# Reshaping a nanobody against a RelE family toxin

The starting design was a 118-residue nanobody that lay across the strands of its target, a RelE family toxin from a type II toxin-antitoxin system of Pyxidicoccus. Every structure and binding effect described here was predicted by computation, not measured.

Target sequence: MHPGRIFISQSAEFQLKRLPEDVRLHIETHLENLAAALEQGSPEQLLARLQREDDGFVANVGAALIFFSVDANLRALTVQRLVQVDVQQGGSSR

Starting nanobody: QVKLEESGGGLVQAGGSLRLSCAASGRTFSIYDMGWFRQTPGKERELVAAISSSGGSPHYADSVKGRFTISRDNAKSTVYLQMNSLKPEDTAVYYCAANQPGRLTTYWGPGTQVTVSS

The predicted pose of the binder on its target:
């Protein structure tokens, strides 16, 4: 059995690669921690703590909004969209 | 880097069956976890089945359990999705996806259309 799975859409991967390295690594670490929690813990307890948005979930990490789906049976995280909304990063974001 | 190409899509009657294939070329296929996703217009891609690089226990979304079977043949660098008892709501573009565990890079095929007529 593998650790939790992370799939990423083409659009989200493109946006992730455009971020400053420190922001990108922070987001990657957050996603890896979510996948590990999904694999190791109770999916129901994890999902209850996540912020819902439309048909999925949203997290604010490094001043980017990460929209993702979680499948409890598959223990899989799919990053659907990434939107940079940070005003703290004057030179790297809006 | 791996290149993926789906085949086997088409038009089928409700209650029927289709088998999708995803051929991989490039890097060693055996190191990738594989997944099948589906997408309808205006919606995000939905993971429907996944199988580990070791070919171990496959996993399925609730909406397809008991009807769909994912399998892989590392010698042929191919992953399959056997779809039985098809329903109109299974109509979608089906995408093959490949990922190494713990990596944030996913390789996608171009997709194959499956249309289930009522």
């Amino acid at each position: 059995m593998h650790p939790g799975r992370i799939f990423i859409s083409q659009s989200a991967e493109f946006q992730l690669k455009r971020l400053p390295e420190d922001v990108r690594l922070h987001i990657e670490t957050h996603l890896e921690n979510l996948a590990a929690a999904l694999e190791q813990g109770s999916p129901e307890q994890l999902l209850a703590r996540l912020q819902r948005e439309d048909d999925g979930f949203v997290a604010n990490v490094g001043a980017a909004l990460i929209f993702f789906s979680v499948d409890a049976n598959l223990r899989a995280l799919t990053v659907q969209r990434l939107v940079q909304v940070d005003v703290q990063q004057g030179g790297s974001s809006r | 880097q791996v290149k993926l190409e789906e085949s086997g899509g088409g038009l089928v009657q409700a209650g029927g069956s289709l088998r999708l294939s995803c051929a991989a070329s490039g890097r060693t296929f055996s190191i990738y976890d594989m997944g099948w996703f589906r997408q309808t217009p205006g919606k995000e891609r939905e993971l429907v089945a996944a199988i580990s690089s070791s070919g171990g226990s496959p996993h399925y979304a609730d909406s397809v359990k008991g009807r769909f079977t994912i399998s892989r043949d590392n010698a042929k660098s191919t992953v399959y999705l056997q779809m039985n008892s098809l329903k109109p709501e299974d109509t979608a573009v089906y995408y093959c996806a490949a990922n190494q565990p713990g990596r944030l890079t996913t390789y996608w095929g171009p997709g194959t259309q499956v249309t289930v007529s009522s």

The binder's framework residues Phe37 and Leu47 rested on the target's Phe7, while its Asn99, Thr106 and Trp108 hydrogen-bonded to the target backbone at Ile6 and Ile8. Its CDR3 loop reached the neighbouring helices, and its CDR2 loop lay near the target's Arg5 and Leu74.

Each round made a mutation in the parent sequence, meaning the best binder so far, and compared the two.

## Round 1: G55F

The binder's Gly55, in CDR2, had no consistent contact with the target. The G55F variant was predicted to keep the affinity of the parent sequence.

Phenylalanine found no steady partner either, probably because it sat too far away. Elsewhere, the binder's Asp33 lost its salt bridge to the target's Arg5, and the binder's Trp108 left the target's Ser9, at no evident cost. Glycine stayed.

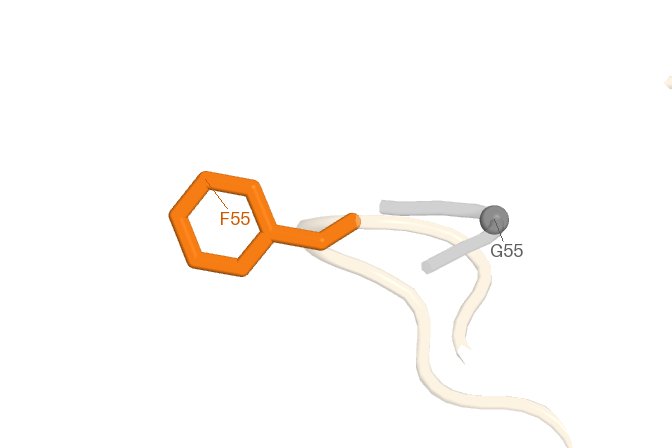
G55F with the old binder laid onto the new pose, old residue in gray and new in orange; target residues, blue in close-ups, are too distant to appear. Only one of the repeated predictions is pictured each time, with dashes for its possible hydrogen bonds; the text goes by what most predictions agree on, which may be fewer bonds.

## Round 2: S52R

Ser52, also in CDR2, only grazed the target's His2 and Arg5. With S52R, the expected result was no change in binding.

Arginine lay against the target's Arg5 and formed a salt bridge with its Glu39, while the binder's Asp33 lost its bridge to Arg5. Repulsion between the neighbouring arginines may have offset any gain, and the mutation was dropped.

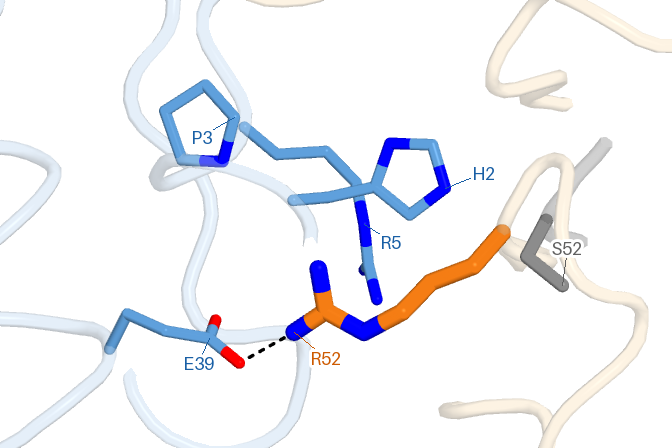
S52R with the target's His2, Pro3, Arg5 and Glu39.

## Round 3: L104I

In CDR3, Leu104 nestled against the target's Ile6, Leu16, Glu28 and Leu31. Modelled in complex with the target, the L104I variant appeared to be a stronger binder, and it became the parent sequence.

Isoleucine traded the target's Leu16 for Ile8, and the binder's Asp33 salt bridge disappeared. Branching closer to the backbone may have suited this largely hydrophobic patch between strand and helix, though the contacts alone did not establish why.

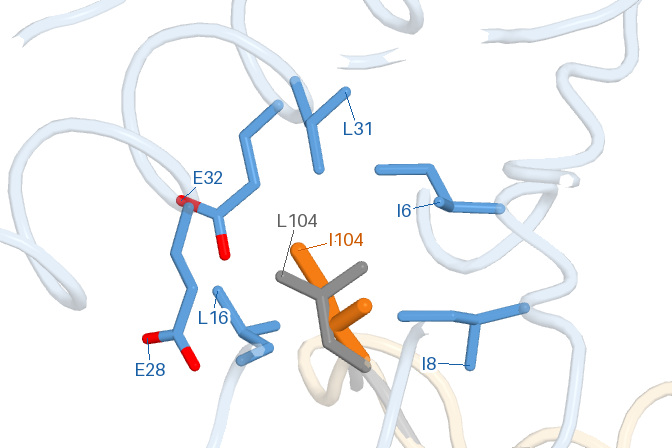
L104I among the target's Ile6, Ile8, Leu16, Glu28, Leu31 and Glu32.

## Round 4: S52R

S52R returned on the parent sequence carrying Ile104, where Ser52 still just brushed the target's His2 and Arg5. The binder bearing it was predicted to perform like its parent.

Arginine again paired with the target's Glu39 while crowding its positively charged Arg5, suggesting the same trade between attraction and repulsion. It was not kept.

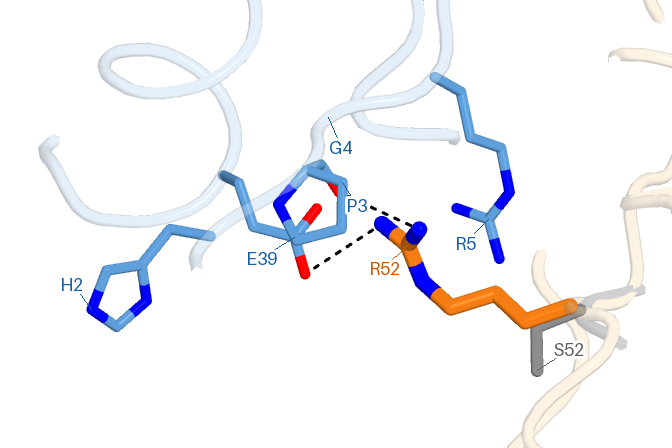
S52R with the target's His2, Pro3, Gly4, Arg5 and Glu39.

## Round 5: S52Y

S52Y put an aromatic ring in place of the small serine that skimmed the target's His2 and Arg5. The prediction was that binding would be greatly improved, and the parent sequence now carried S52Y+L104I.

Tyrosine pressed against the target's Arg5 and hydrogen-bonded to the backbone of its Leu74. A flat, uncharged ring probably suited the arginine, while holding a hydroxyl far enough out to reach the backbone.

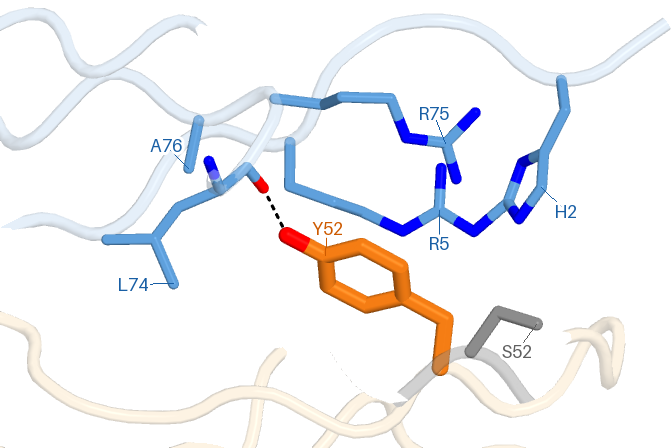
S52Y with the target's His2, Arg5, Leu74, Arg75 and Ala76.

## Round 6: S54D

Ser54 in CDR2 made a hydrogen bond to the target's His2. The S54D variant was computed to retain its parent's affinity, so serine remained.

Aspartate preserved that bond. Nearby, the binder's Ala50 met the target's Arg5, and the binder's Tyr52 touched His2 and switched its hydrogen bond from the target's Leu74 backbone to that of Pro3. The exchange seemed roughly even.

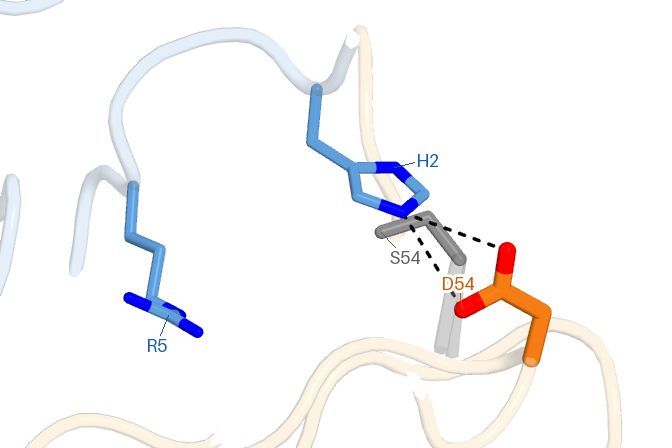
S54D beside the target's His2 and Arg5.

## Round 7: Y52M

The binder's Tyr52 leaned on the target's Arg5 and bonded to its Leu74 backbone. Taking on Y52M brought a large predicted loss of binding, and tyrosine stayed.

Methionine still reached Arg5 but made no hydrogen bond. Simply covering the arginine was apparently not enough, which pointed to the rigid ring, its hydroxyl or both.

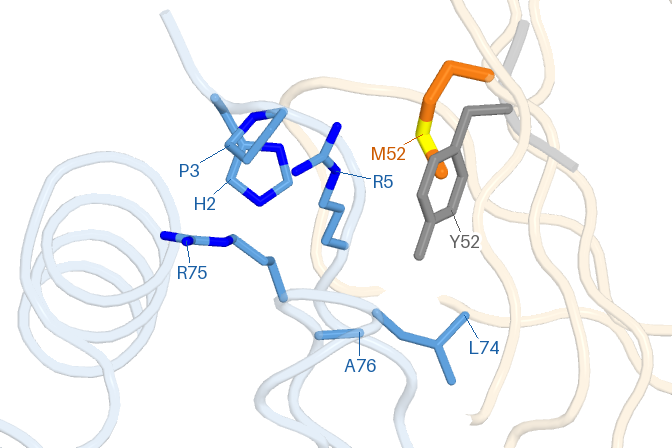
Y52M with the target's His2, Pro3, Arg5, Leu74, Arg75 and Ala76.

## Round 8: S54Y

S54Y replaced the serine that hydrogen-bonded to the target's His2. In the modelled complex, the variant seemed no different as a binder.

Tyrosine rested against His2 instead of bonding to it. Either one contact compensated for the other, or this end of the target contributed little. The parent sequence stood.

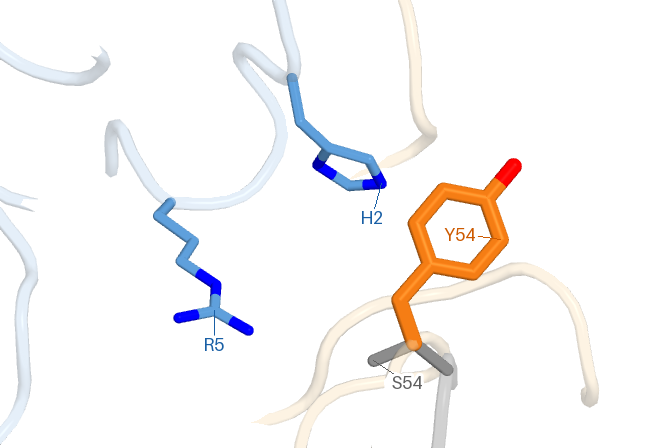
S54Y beside the target's His2 and Arg5.

## Round 9: N99Q

Asn99 in CDR3 hydrogen-bonded to the backbone of the target's Ile6 and lay against its Phe7. The binder bearing N99Q fell far short of the parent sequence in the predictions and was discarded.

No reliable placement emerged, so its contacts could not be read. Glutamine carries the same amide on a chain longer by a carbon, which suggested that reach mattered beside this strand.

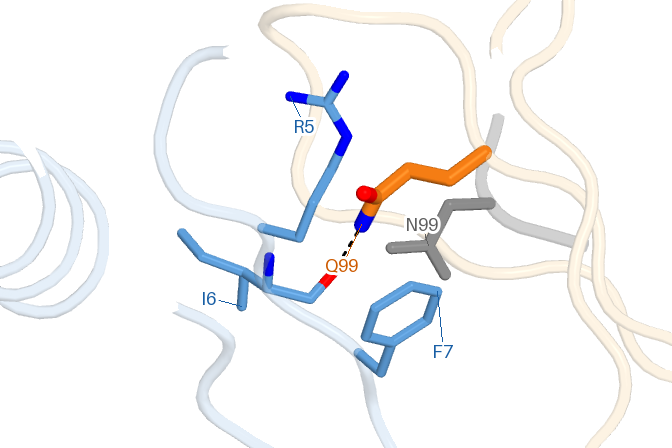
N99Q with the target's Arg5, Ile6 and Phe7.

## Round 10: T105A

Thr105 in CDR3 touched Glu13 on a target helix. With T105A, binding was expected to be essentially untouched.

Alanine made only glancing contact with the target's Ile8 and Glu13, so threonine's extra bulk and hydroxyl probably added little. With nothing gained, threonine was retained.

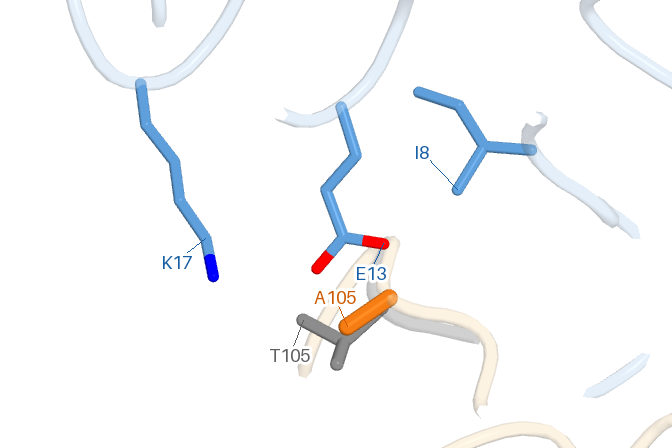
T105A near the target's Ile8, Glu13 and Lys17.

## Round 11: H59T

His59 in CDR2 sat against Leu74 in a target loop and hydrogen-bonded to the backbone of the adjacent Asn73. The H59T variant was predicted to match its parent's affinity.

Threonine kept the Leu74 contact and bonded to that residue's backbone instead. A smaller polar side chain could apparently do an equivalent job, but histidine stayed.

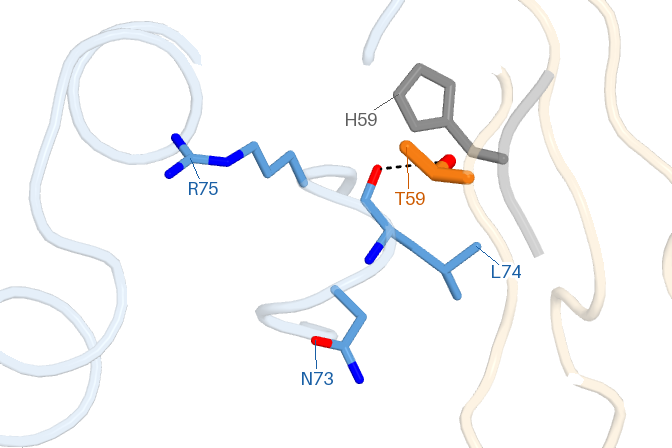
H59T with the target's Asn73, Leu74 and Arg75.

## Round 12: N99K

N99K exchanged the asparagine that held the target's Ile6 backbone and touched its Phe7 for lysine. The computed result was a severe loss of binding, so Asn99 remained.

The variant could not be positioned with confidence. A long, charged chain was plausibly unable to reproduce asparagine's close backbone bond, and the target's nearby Arg5 may have added repulsion.

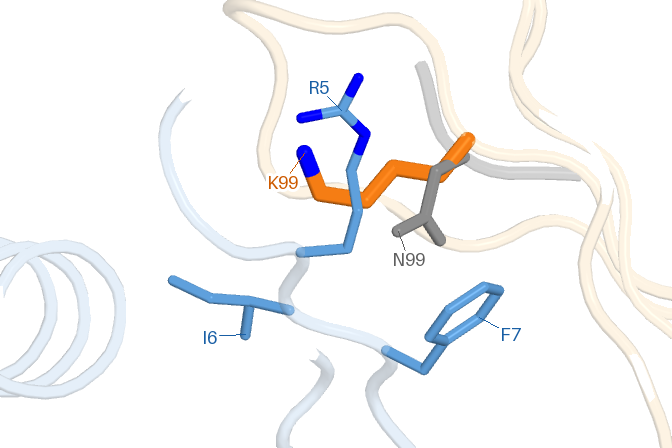
The N99K variant laid onto the earlier design's pose, with the target's Arg5, Ile6 and Phe7.

## Round 13: Y52A

Y52A removed the ring and hydroxyl that engaged the target's Arg5 and Leu74 backbone. Modelled with the target, the variant looked like a weaker binder and was set aside.

Alanine hardly reached Arg5 and offered no hydrogen bond, the likely cause of the decline. A salt bridge gained between the binder's Glu44 and the target's Arg81 did not make up the difference.

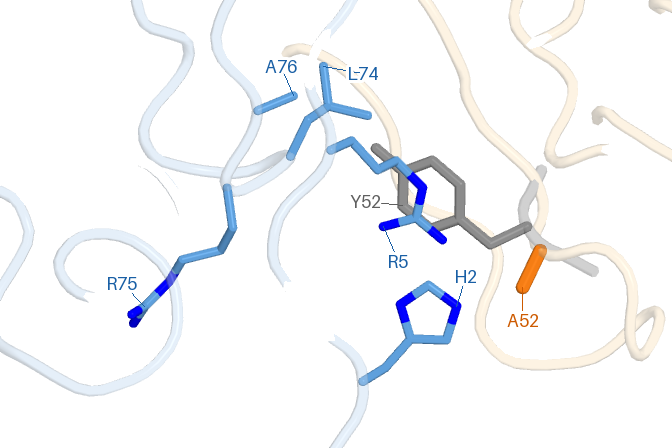
Y52A with the target's His2, Arg5, Leu74, Arg75 and Ala76.

## Round 14: H59F

H59F substituted phenylalanine for the histidine that bonded to the target's Asn73 backbone and rested on its Leu74. This binder was predicted to underperform the parent sequence by a wide margin and was not kept.

Its pose was too uncertain to interpret. Histidine and threonine had both hydrogen-bonded to this loop, so a bulky ring with no polar group probably suited it poorly.

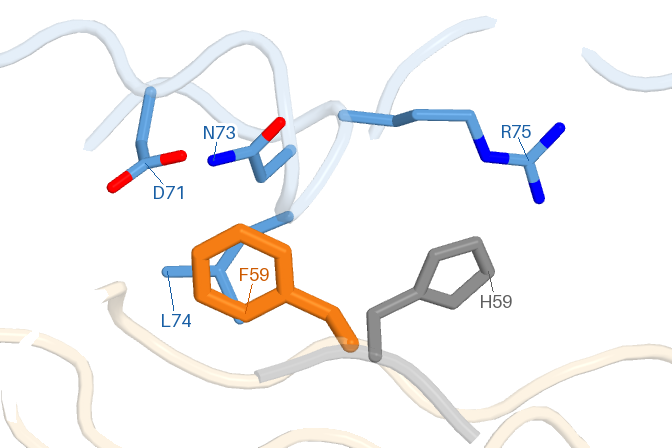
The H59F variant laid onto the earlier design's pose, with the target's Asp71, Asn73, Leu74 and Arg75.

## Round 15: N99H

N99H placed histidine where asparagine met the target's Ile6 backbone and Phe7. According to the prediction, binding would be badly compromised, and asparagine stayed.

There was again no trustworthy pose. Histidine can form hydrogen bonds, but like glutamine and lysine it is larger than asparagine, so the site probably demanded a particular size and geometry.

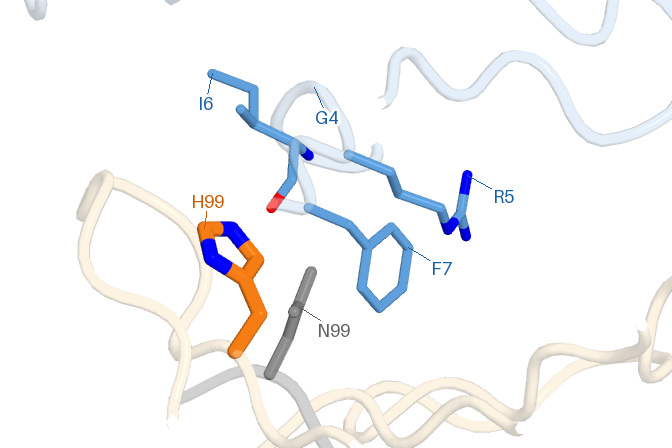
N99H with the target's Gly4, Arg5, Ile6 and Phe7.

## Round 16: I104F

The binder's Ile104 sat against the target's Ile6, Ile8, Glu28 and Leu31. The I104F variant was expected to keep its parent's affinity, leaving isoleucine in place.

Phenylalanine gave up the target's Ile8 but reached its Leu16 and Glu32. Contact with Ile8 therefore seemed dispensable, perhaps because the ring covered more of the patch than leucine had.

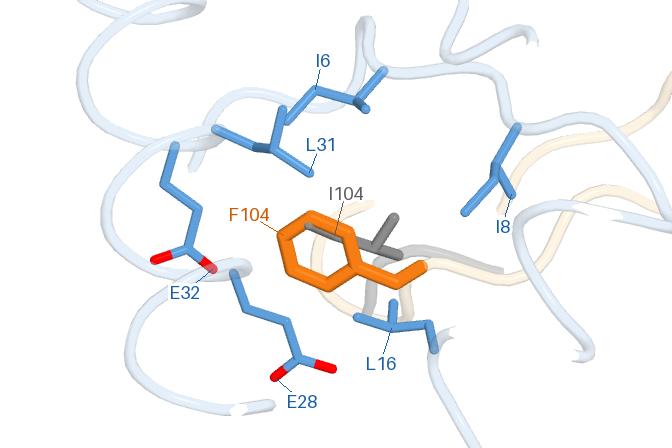
I104F among the target's Ile6, Ile8, Leu16, Glu28, Leu31 and Glu32.

## Round 17: Y52L

Y52L put leucine in place of the tyrosine that met the target's Arg5 and Leu74 backbone. The predicted result was a steep loss of binding, and tyrosine was kept.

Like methionine, leucine touched Arg5 without a ring or a backbone hydrogen bond, which probably accounted for the drop. The contacts did not clearly explain why both cost more than alanine.

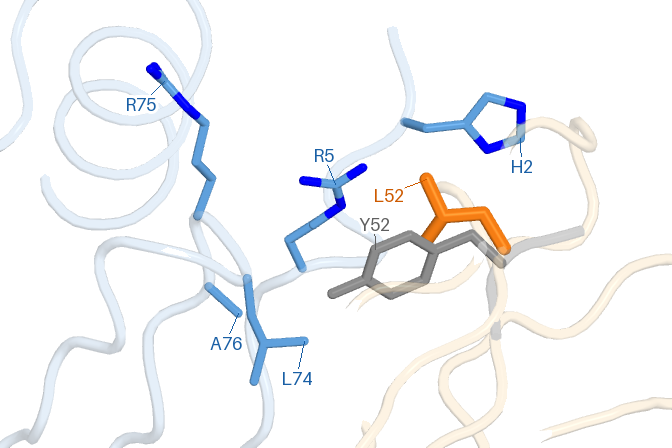
Y52L with the target's His2, Arg5, Leu74, Arg75 and Ala76.

## The final design and what the target wants

The best design carried S52Y+L104I. It was predicted to bind far better than the starting nanobody, with moderate confidence in the modelled interface.

Final nanobody: QVKLEESGGGLVQAGGSLRLSCAASGRTFSIYDMGWFRQTPGKERELVAAIYSSGGSPHYADSVKGRFTISRDNAKSTVYLQMNSLKPEDTAVYYCAANQPGRITTYWGPGTQVTVSS

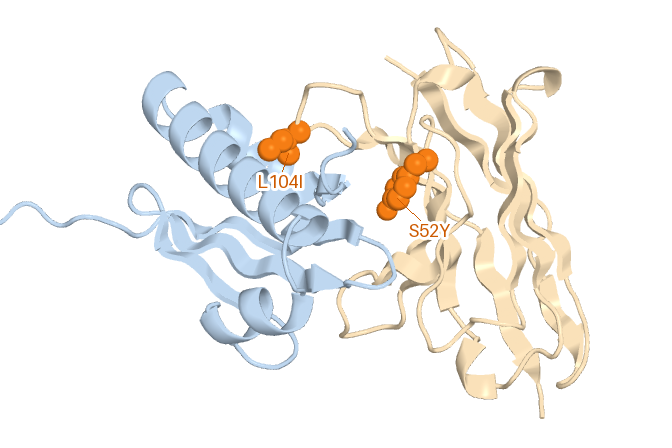
The whole final complex, with the target pale blue, the binder pale orange and the side chains changed by S52Y+L104I as orange spheres.

The predictions favored a binder that met the target's exposed backbone with well-placed polar groups. At binder position 99 that meant asparagine, bonded to the target's Ile6. At 52 it meant tyrosine, with its ring against the target's Arg5 and its hydroxyl within reach of backbone. At 59, either histidine or threonine served the target's Asn73 and Leu74 loop.

For the hydrophobic patch around the target's Ile6 and Leu31, the predictions preferred isoleucine to leucine at binder position 104, with phenylalanine about as good as isoleucine. The binder's Phe37, Leu47, Thr106 and Trp108 remained against the target's Phe7 and Ile8, though their importance went untested. Binder positions 54, 55 and 105 tolerated the mutations tried without benefiting from them.

The changes to avoid in the binder, by these predictions, were larger side chains at 99, phenylalanine at 59 and aliphatic replacements for Tyr52. Arginine at 52 brought no advantage either, probably because its salt bridge came with a like charge next door.